The target was major sperm protein from Strongyloidea.

Target sequence: MALTPNKVTFQCTAEKKPVWSDVRVTNITKDRHSYKVKCTSADIFRVQPPLGFIKPGETGTIRMWFQNKEIPEGHRHYFAIYHIKCAEGKTVKEIWTKSVKPDGVKRIAAVFEKIPENEKK

Starting nanobody (both chains numbered sequentially): EVQLVESGGGLVQPGGSLRLSCAASGRTFSSGPYGWFRQAPGKGRELVASIYVAVGITYYPDSVEGRFTISRDNAKRMVYLQMNSLRAEDTAVYYCAASTYESPRYRYDYWGQGTQVTVSS

Predicted complex (target, then binder):
């Protein structure tokens, strides 16, 4: 399906405010794709939107959220973007059933950077 | 554009509770955060709670963590701040604020006119 980065970096302040980083996903195929995003821990990550569509030749934006309550140590975290070719006219619920087999998956590592100061308020 | 109108402020004794309400109206209802800010006399405006409804993330600074709860009723276009265990230092004008998906991180673009909260014996 797509050009995606290998990692997403969260720039974390000492105030422990939620932080987000956008991942751009380009559909380089001739087919429409639907995607579903999973993460290693729903307790610390959120994805906006977790499900969607990307038309041929278009770039979608997926906002990855880190709640920043505690920076993980000693454990690897990532987001997995599952994707499947799809026709027009189906909803994400109709596509992403329990039995569906995705065409592929792209994994994006979560990287955490501590920054010394808050961004402007 | 979004209009925000706060209500529910008043005089309360230390240890008491208040619930602030923020009515949001307007054409565009962003997936960006809603926040409550306060400004005490002679001090700068500070964030005391935020909510990113689309992803279910809330944030509180240490000064109010465990005492304040932000919530939202999407059907009624309302944002609430439940304030418990109030202290004299919580005395301030409280503002409801909203941001957009495209806004710079931690910037709030829309503001209410504020409601006074006074915590006094």
């Amino acid at each position: 399906m797509a050009l995606t980065p290998n990692k997403v970096t969260f720039q974390c302040t000492a105030e422990k405010k939620p932080v987000w980083s956008d991942v751009r996903v380009t559909n380089i195929t001739k087919d429409r794709h639907s995607y579903k995003v999973k993460c290693t821990s729903a307790d610390i990550f959120r994805v906006q939107p977790p499900l969607g569509f990307i038309k041929p030749g278009e770039t979608g934006t997926i906002r990855m959220w880190f709640q920043n309550k505690e920076i993980p140590e000693g454990h690897r975290h990532y987001f997995a973007i599952y994707h499947i070719k799809c026709a027009e006219g189906k909803t994400v619920k109709e596509i992403w059933t329990k039995s569906v087999k995705p065409d592929g998956v792209k994994r994006i590592a979560a990287v955490f950077e501590k920054i010394p100061e808050n961004e402007k308020k | 554009e979004v209009q925000l109108v706060e209500s529910g402020g008043g005089l309360v004794q230390p240890g008491g509770s208040l619930r602030l309400s923020c009515a949001a109206s307007g054409r565009t209802f962003s997936s960006g955060p809603y926040g409550w800010f306060r400004q005490a006399p002679g001090k700068g405006r500070e964030l005391v709670a935020s909510i990113y409804v689309a992803v279910g993330i809330t944030y509180y600074p240490d000064s109010v963590e465990g005492r304040f709860t932000i919530s939202r009723d999407n059907a009624k276009r309302m944002v609430y701040l439940q304030m418990n265990s109030l202290r004299a230092e919580d005395t301030a004008v409280y503002y409801c604020a909203a941001s957009t998906y495209e806004s710079p991180r931690y910037r709030y673009d829309y503001w209410g006119q504020g409601t006074q909260v006074t915590v006094s014996s």

All structures and binding outcomes here are computed predictions, with no affinity measurements behind them.

## Variant 1: CDR2 positions 57 and 58

I57T + T58K ranked far worse than the starting design. The binder's I57 had rested against target P18, R46, W65 and Q67, while its T58 had no regular contact. The variant could not be placed reliably on the target. Smaller, polar threonine may cover that partly hydrophobic patch poorly, though the added lysine could also have contributed.

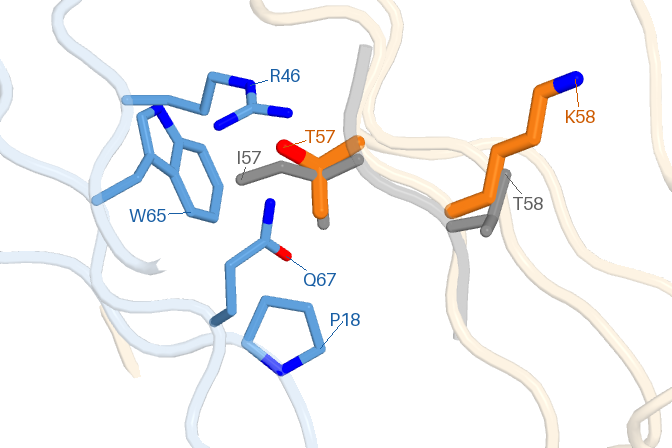
I57T + T58K near target P18, R46, W65 and Q67, with old side chains in gray, new ones in orange and target residues in blue. Each close-up shows one of several predicted models, with close polar atoms joined by dashes; the discussion ignores those that don't recur across predictions.

## Variant 2: CDR2 and CDR3

Y59R + S103R was predicted to impair binding. In CDR2, the binder's Y59 had lain along target K16, K17 and P18 and hydrogen-bonded to the E15 backbone. Arginine kept P18 but bonded to the backbones of target K16 and Q67, while position 103 lost its faint touch on target W20. The nanobody moved, giving up its backbone hydrogen bonds to target R46 and R63. Extra positive charge may be unwelcome near the target's lysines.

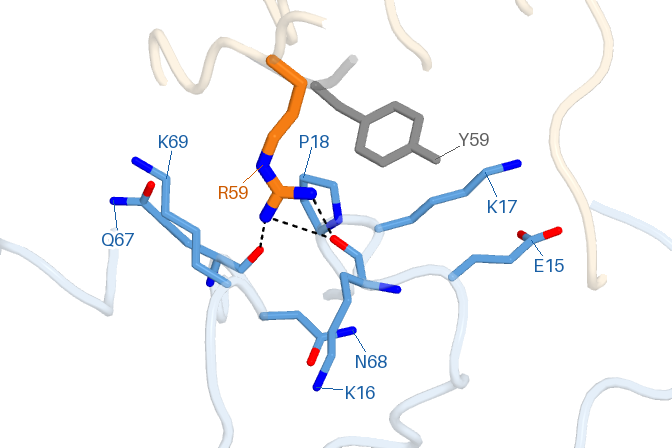
Y59R near target E15, K16, K17, P18 and Q67.

## Variant 3: positions 55 and 104

V55I + P104S scored far below the starting design, still the current lead. The binder's V55 in CDR2 had nestled against target R46, Q48 and W65, with a backbone hydrogen bond to R46. No dependable complex emerged for the variant. Isoleucine may have crowded that site, or losing proline may have loosened CDR3, although P104 had no consistent contact of its own.

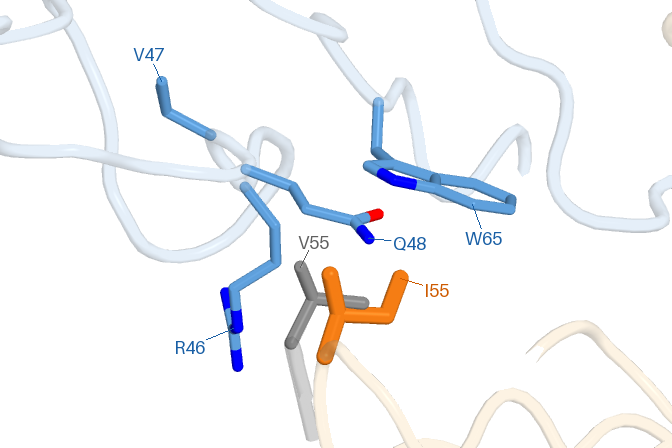
V55I beside target R46, V47, Q48 and W65.

## Variant 4: the CDR3 tyrosines

For Y101F + Y106E, the predicted effect was negative. The binder's Y101 had leaned on target Q48 and R63 and made a backbone hydrogen bond with R63, but phenylalanine held neither residue. Its Y106 had contacted target K17 and hydrogen-bonded to the P18 backbone. Glutamate formed a salt bridge with K17 instead, and neighbouring R105 lost its bond to the target's W20 backbone. The new charge pair apparently could not repay these losses.

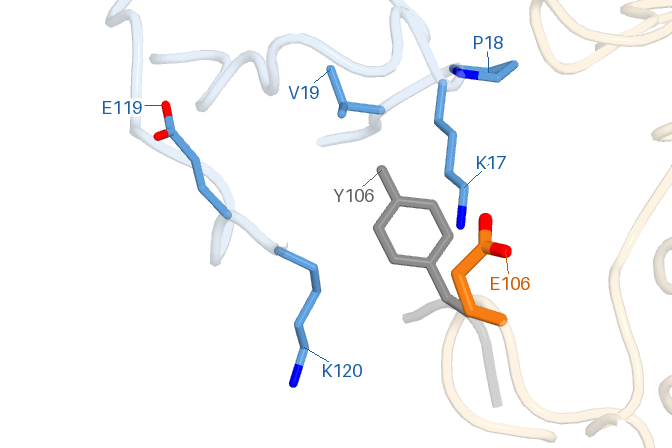
Y106E near target K17, P18 and V19.

## Variant 5: CDR2 positions 52 and 57

Y52E + I57L was expected to be a weaker binder. Both positions kept their partners: glutamate still met target W65, and leucine still met P18, R46, W65 and Q67. However, the nanobody settled differently, separating its Y59 from target P18 and its Y101 from target R63. Side-chain shape here may help position the rest of the interface.

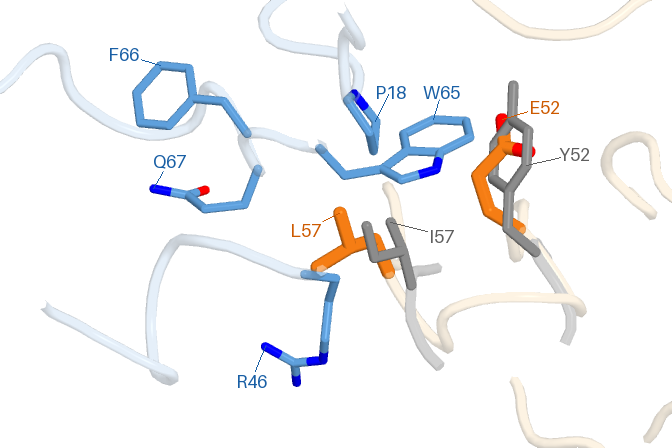
Y52E + I57L beside target P18, R46, W65 and Q67.

## Variant 6: positions 59 and 106

Y59F + Y106V ranked much worse, and its binding geometry was uncertain. In the current lead, these binder tyrosines hydrogen-bonded to the target backbone at E15 and P18, respectively, and both lay against K17. Phenylalanine lacks the hydroxyl, and valine lacks the ring as well, so the pair probably weakened the hold on this target loop.

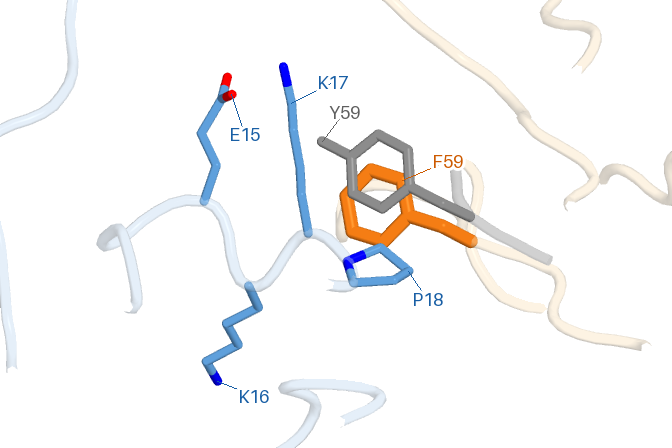
Y59F alongside target E15, K16, K17 and P18.

## Variant 7: positions 52 and 101

Y52K + Y101I was predicted to impair binding severely. The binder's Y52 had rested on target W65, and its Y101 on Q48 and R63. With both rings gone, no trustworthy arrangement was found. A flexible, charged lysine and a shorter, branched isoleucine may be poor substitutes for those flat surfaces.

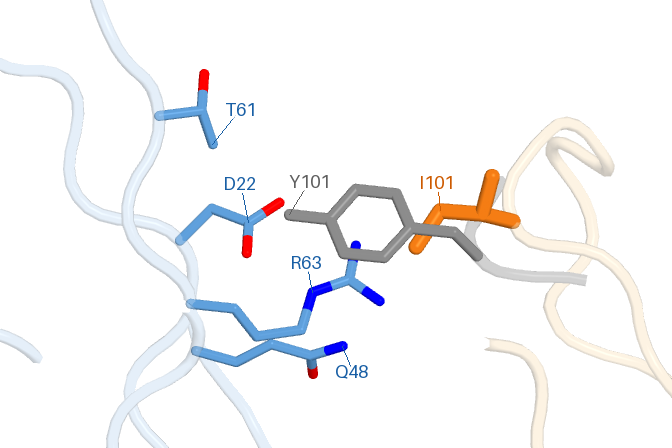
Y101I laid onto the earlier design's pose, near target D22, Q48, T61 and R63.

## Variant 8: CDR1 and CDR2

G32D + A54I scored above the starting design and became the current lead. In CDR2, alanine had only grazed target Q48, whereas isoleucine sat against it. The binder's Y52 also gained target P18 and W20, although its Y101 lost R63. The larger hydrophobic side chain plausibly filled spare room beside Q48. Position 32 in CDR1 had no lasting contact before or after, but a contribution from it could not be excluded.

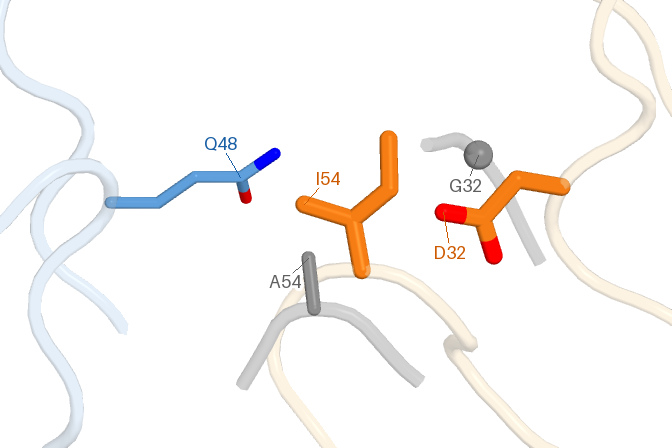
G32D + A54I, with target Q48 drawn.

## Variant 9: CDR2 positions 56 and 58

G56D + T58I ranked far below the current lead. Neither binder position had engaged the target regularly. Aspartate merely brushed target R46, isoleucine found no partner, and the binder's Y52 lost its recently gained contacts with target P18 and W20. Glycine permits backbone angles that other residues resist, so replacing it between V55 and I57 may have strained CDR2.

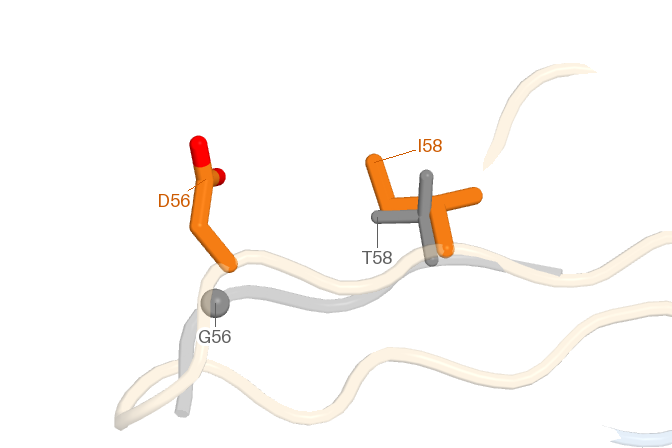
G56D + T58I, with no target residue close enough to draw.

## Variant 10: positions 56 and 99

The predicted effect of G56D + S99A was strongly negative. Neither G56 nor the CDR3 residue S99 had a persistent target contact, yet the variant had no reliable placement. A second large drop involving G56D strengthened the suspicion that CDR2 needed its glycine, although that replacement was not tested alone.

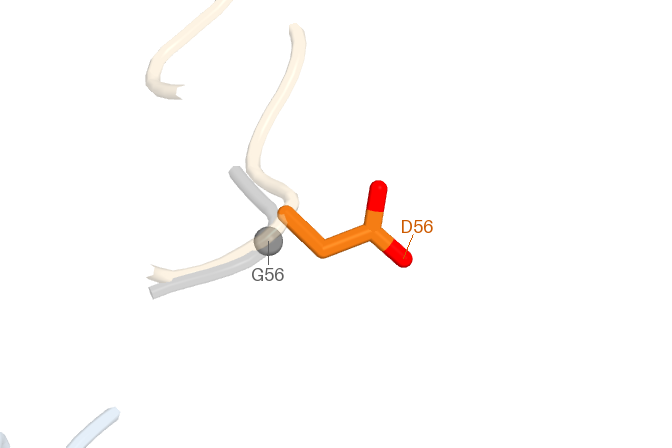
G56D, with no target residue within drawing range.

## Variant 11: CDR1 and CDR3

S31L + S99A was predicted to improve binding and became the current lead, retaining G32D + A54I. Neither position made steady contact before or after. Elsewhere, the binder's Y101 engaged target Q48 and recovered R63, including the backbone hydrogen bond, while its Y52 let go of target W20. An indirect adjustment of the loops seemed plausible, but could not be assigned to either replacement. The presence of S99A here further implicated G56D in the preceding result.

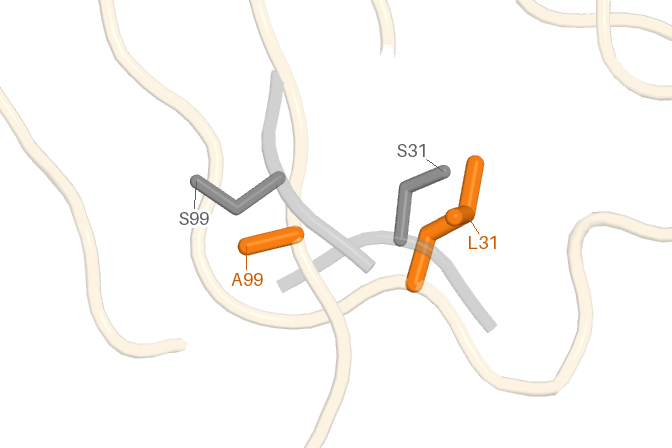
S31L + S99A, with no target residue near enough to show.

## Variant 12: tyrosines 52 and 101

Y52I + Y101A scored far below the current lead. Isoleucine preserved the tyrosine's contacts with target P18 and W65, but alanine reached neither Q48 nor R63. The nanobody shifted, its R105 leaving target V19 and its Y106 no longer lying against target T13 and P18. Removing the ring at 101 may have unsettled much of CDR3, though the change at 52 could share responsibility.

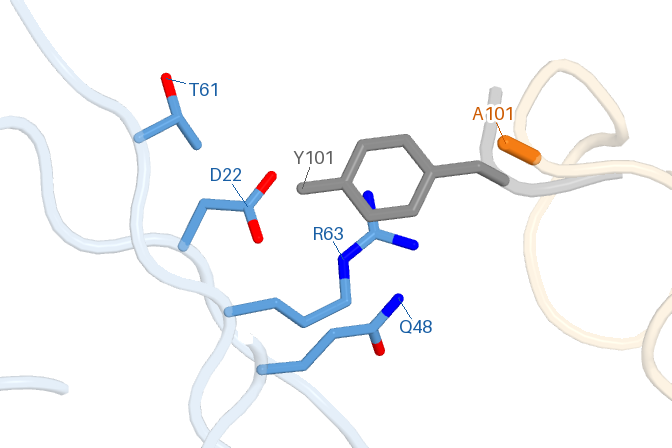
Y101A near target D22, Q48, T61 and R63.

## Variant 13: positions 52 and 103

Y52P + S103T was expected to be a much weaker binder and gave no credible binding mode. The binder's Y52 had spanned target P18 and W65, whereas its S103 only skimmed W20. Proline seemed the likelier cause, since it removes the aromatic surface and constrains the CDR2 backbone, while threonine is a modest change from serine.

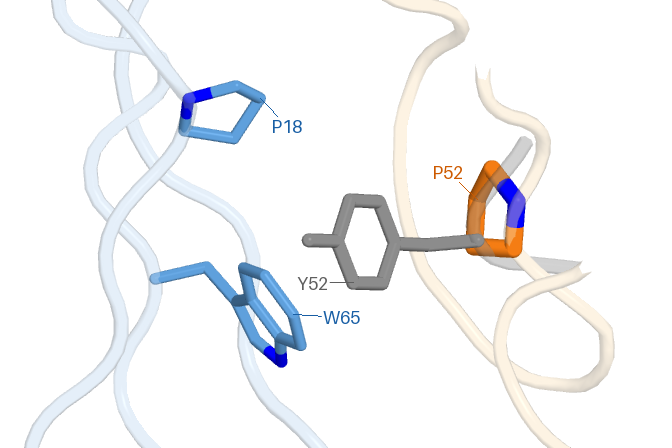
Y52P laid onto the earlier design's pose, beside target P18 and W65.

## Variant 14: positions 29 and 105

F29D + R105Y ranked far worse, leaving the complex poorly defined. The binder's R105 in CDR3 had stretched along target V19 and W20 and hydrogen-bonded to the W20 backbone. Tyrosine may not reproduce that flexible reach. F29 had no regular target contact, but phenylalanine there often supports CDR1 from within, so aspartate could have disturbed the nanobody itself.

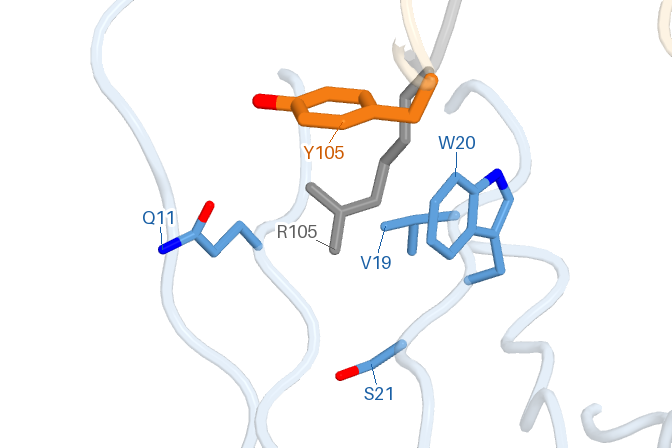
R105Y laid onto the earlier design's pose, near target Q11, V19, W20 and S21.

## Variant 15: positions 52 and 106

Y52F + Y106G was predicted to impair binding sharply, and its position on the target was unresolved. Phenylalanine retained the ring that had met target P18 and W65. Glycine removed the entire side chain at 106, where tyrosine had covered target T13, K17 and P18 and bonded to the P18 backbone. That loss was the more probable cause, though the pairing left Y52F uncertain.

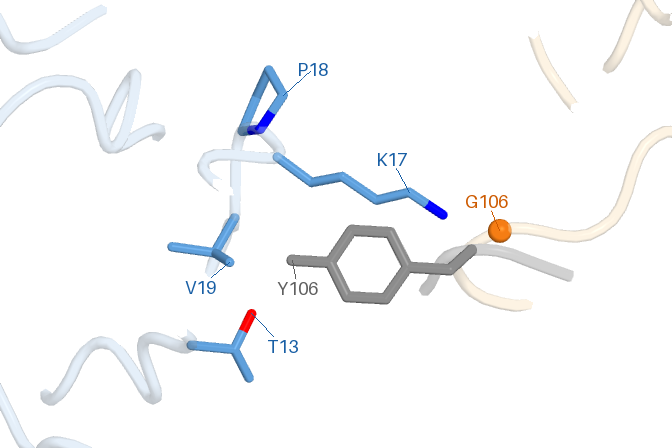
Y106G near target T13, K17, P18 and V19.

## The resulting design

The best design was variant 11, carrying S31L + G32D + A54I + S99A. It ranked far better than the start, with a confidently modelled interface.

Final sequence: EVQLVESGGGLVQPGGSLRLSCAASGRTFSLDPYGWFRQAPGKGRELVASIYVIVGITYYPDSVEGRFTISRDNAKRMVYLQMNSLRAEDTAVYYCAAATYESPRYRYDYWGQGTQVTVSS

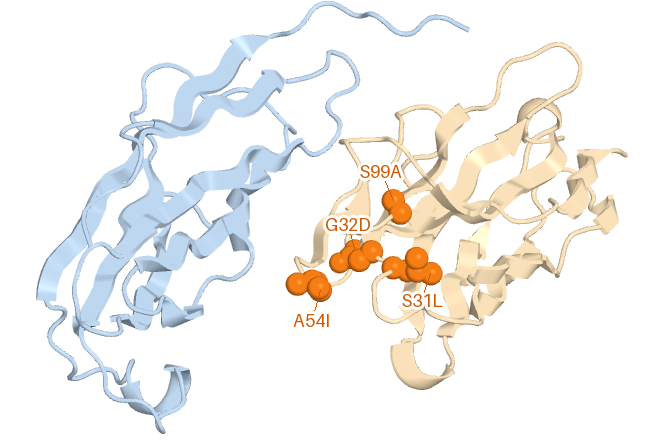
The whole final complex, with the target in pale blue, the binder in pale orange and side chains differing from the start as orange spheres.

## What the predictions favor

In CDR2, the predictions favored compact hydrophobic side chains: binder I54 against target Q48, V55 against R46, Q48 and W65, and I57 against P18, R46, W65 and Q67. They also favored aromatic Y52 across target P18 and W65, and the ring and hydroxyl of Y59 along target E15 to P18.

In CDR3, the preferred residues combined broad surfaces with hydrogen bonding: Y101 at target Q48 and R63, long, polar R105 at V19 and W20, and Y106 at T13, K17 and P18. The binder's framework R45 also made a backbone hydrogen bond with target K121, but was never varied.

Because replacements came in pairs, these preferences remain inferences. The predictions favor keeping the established contacts, filling the space beside target Q48, and retaining L31, D32 and A99, which had no steady contacts themselves. They argue against putting aspartate in place of binder G56, exchanging interface tyrosines for small or charged residues, or assuming that similar side chains are interchangeable.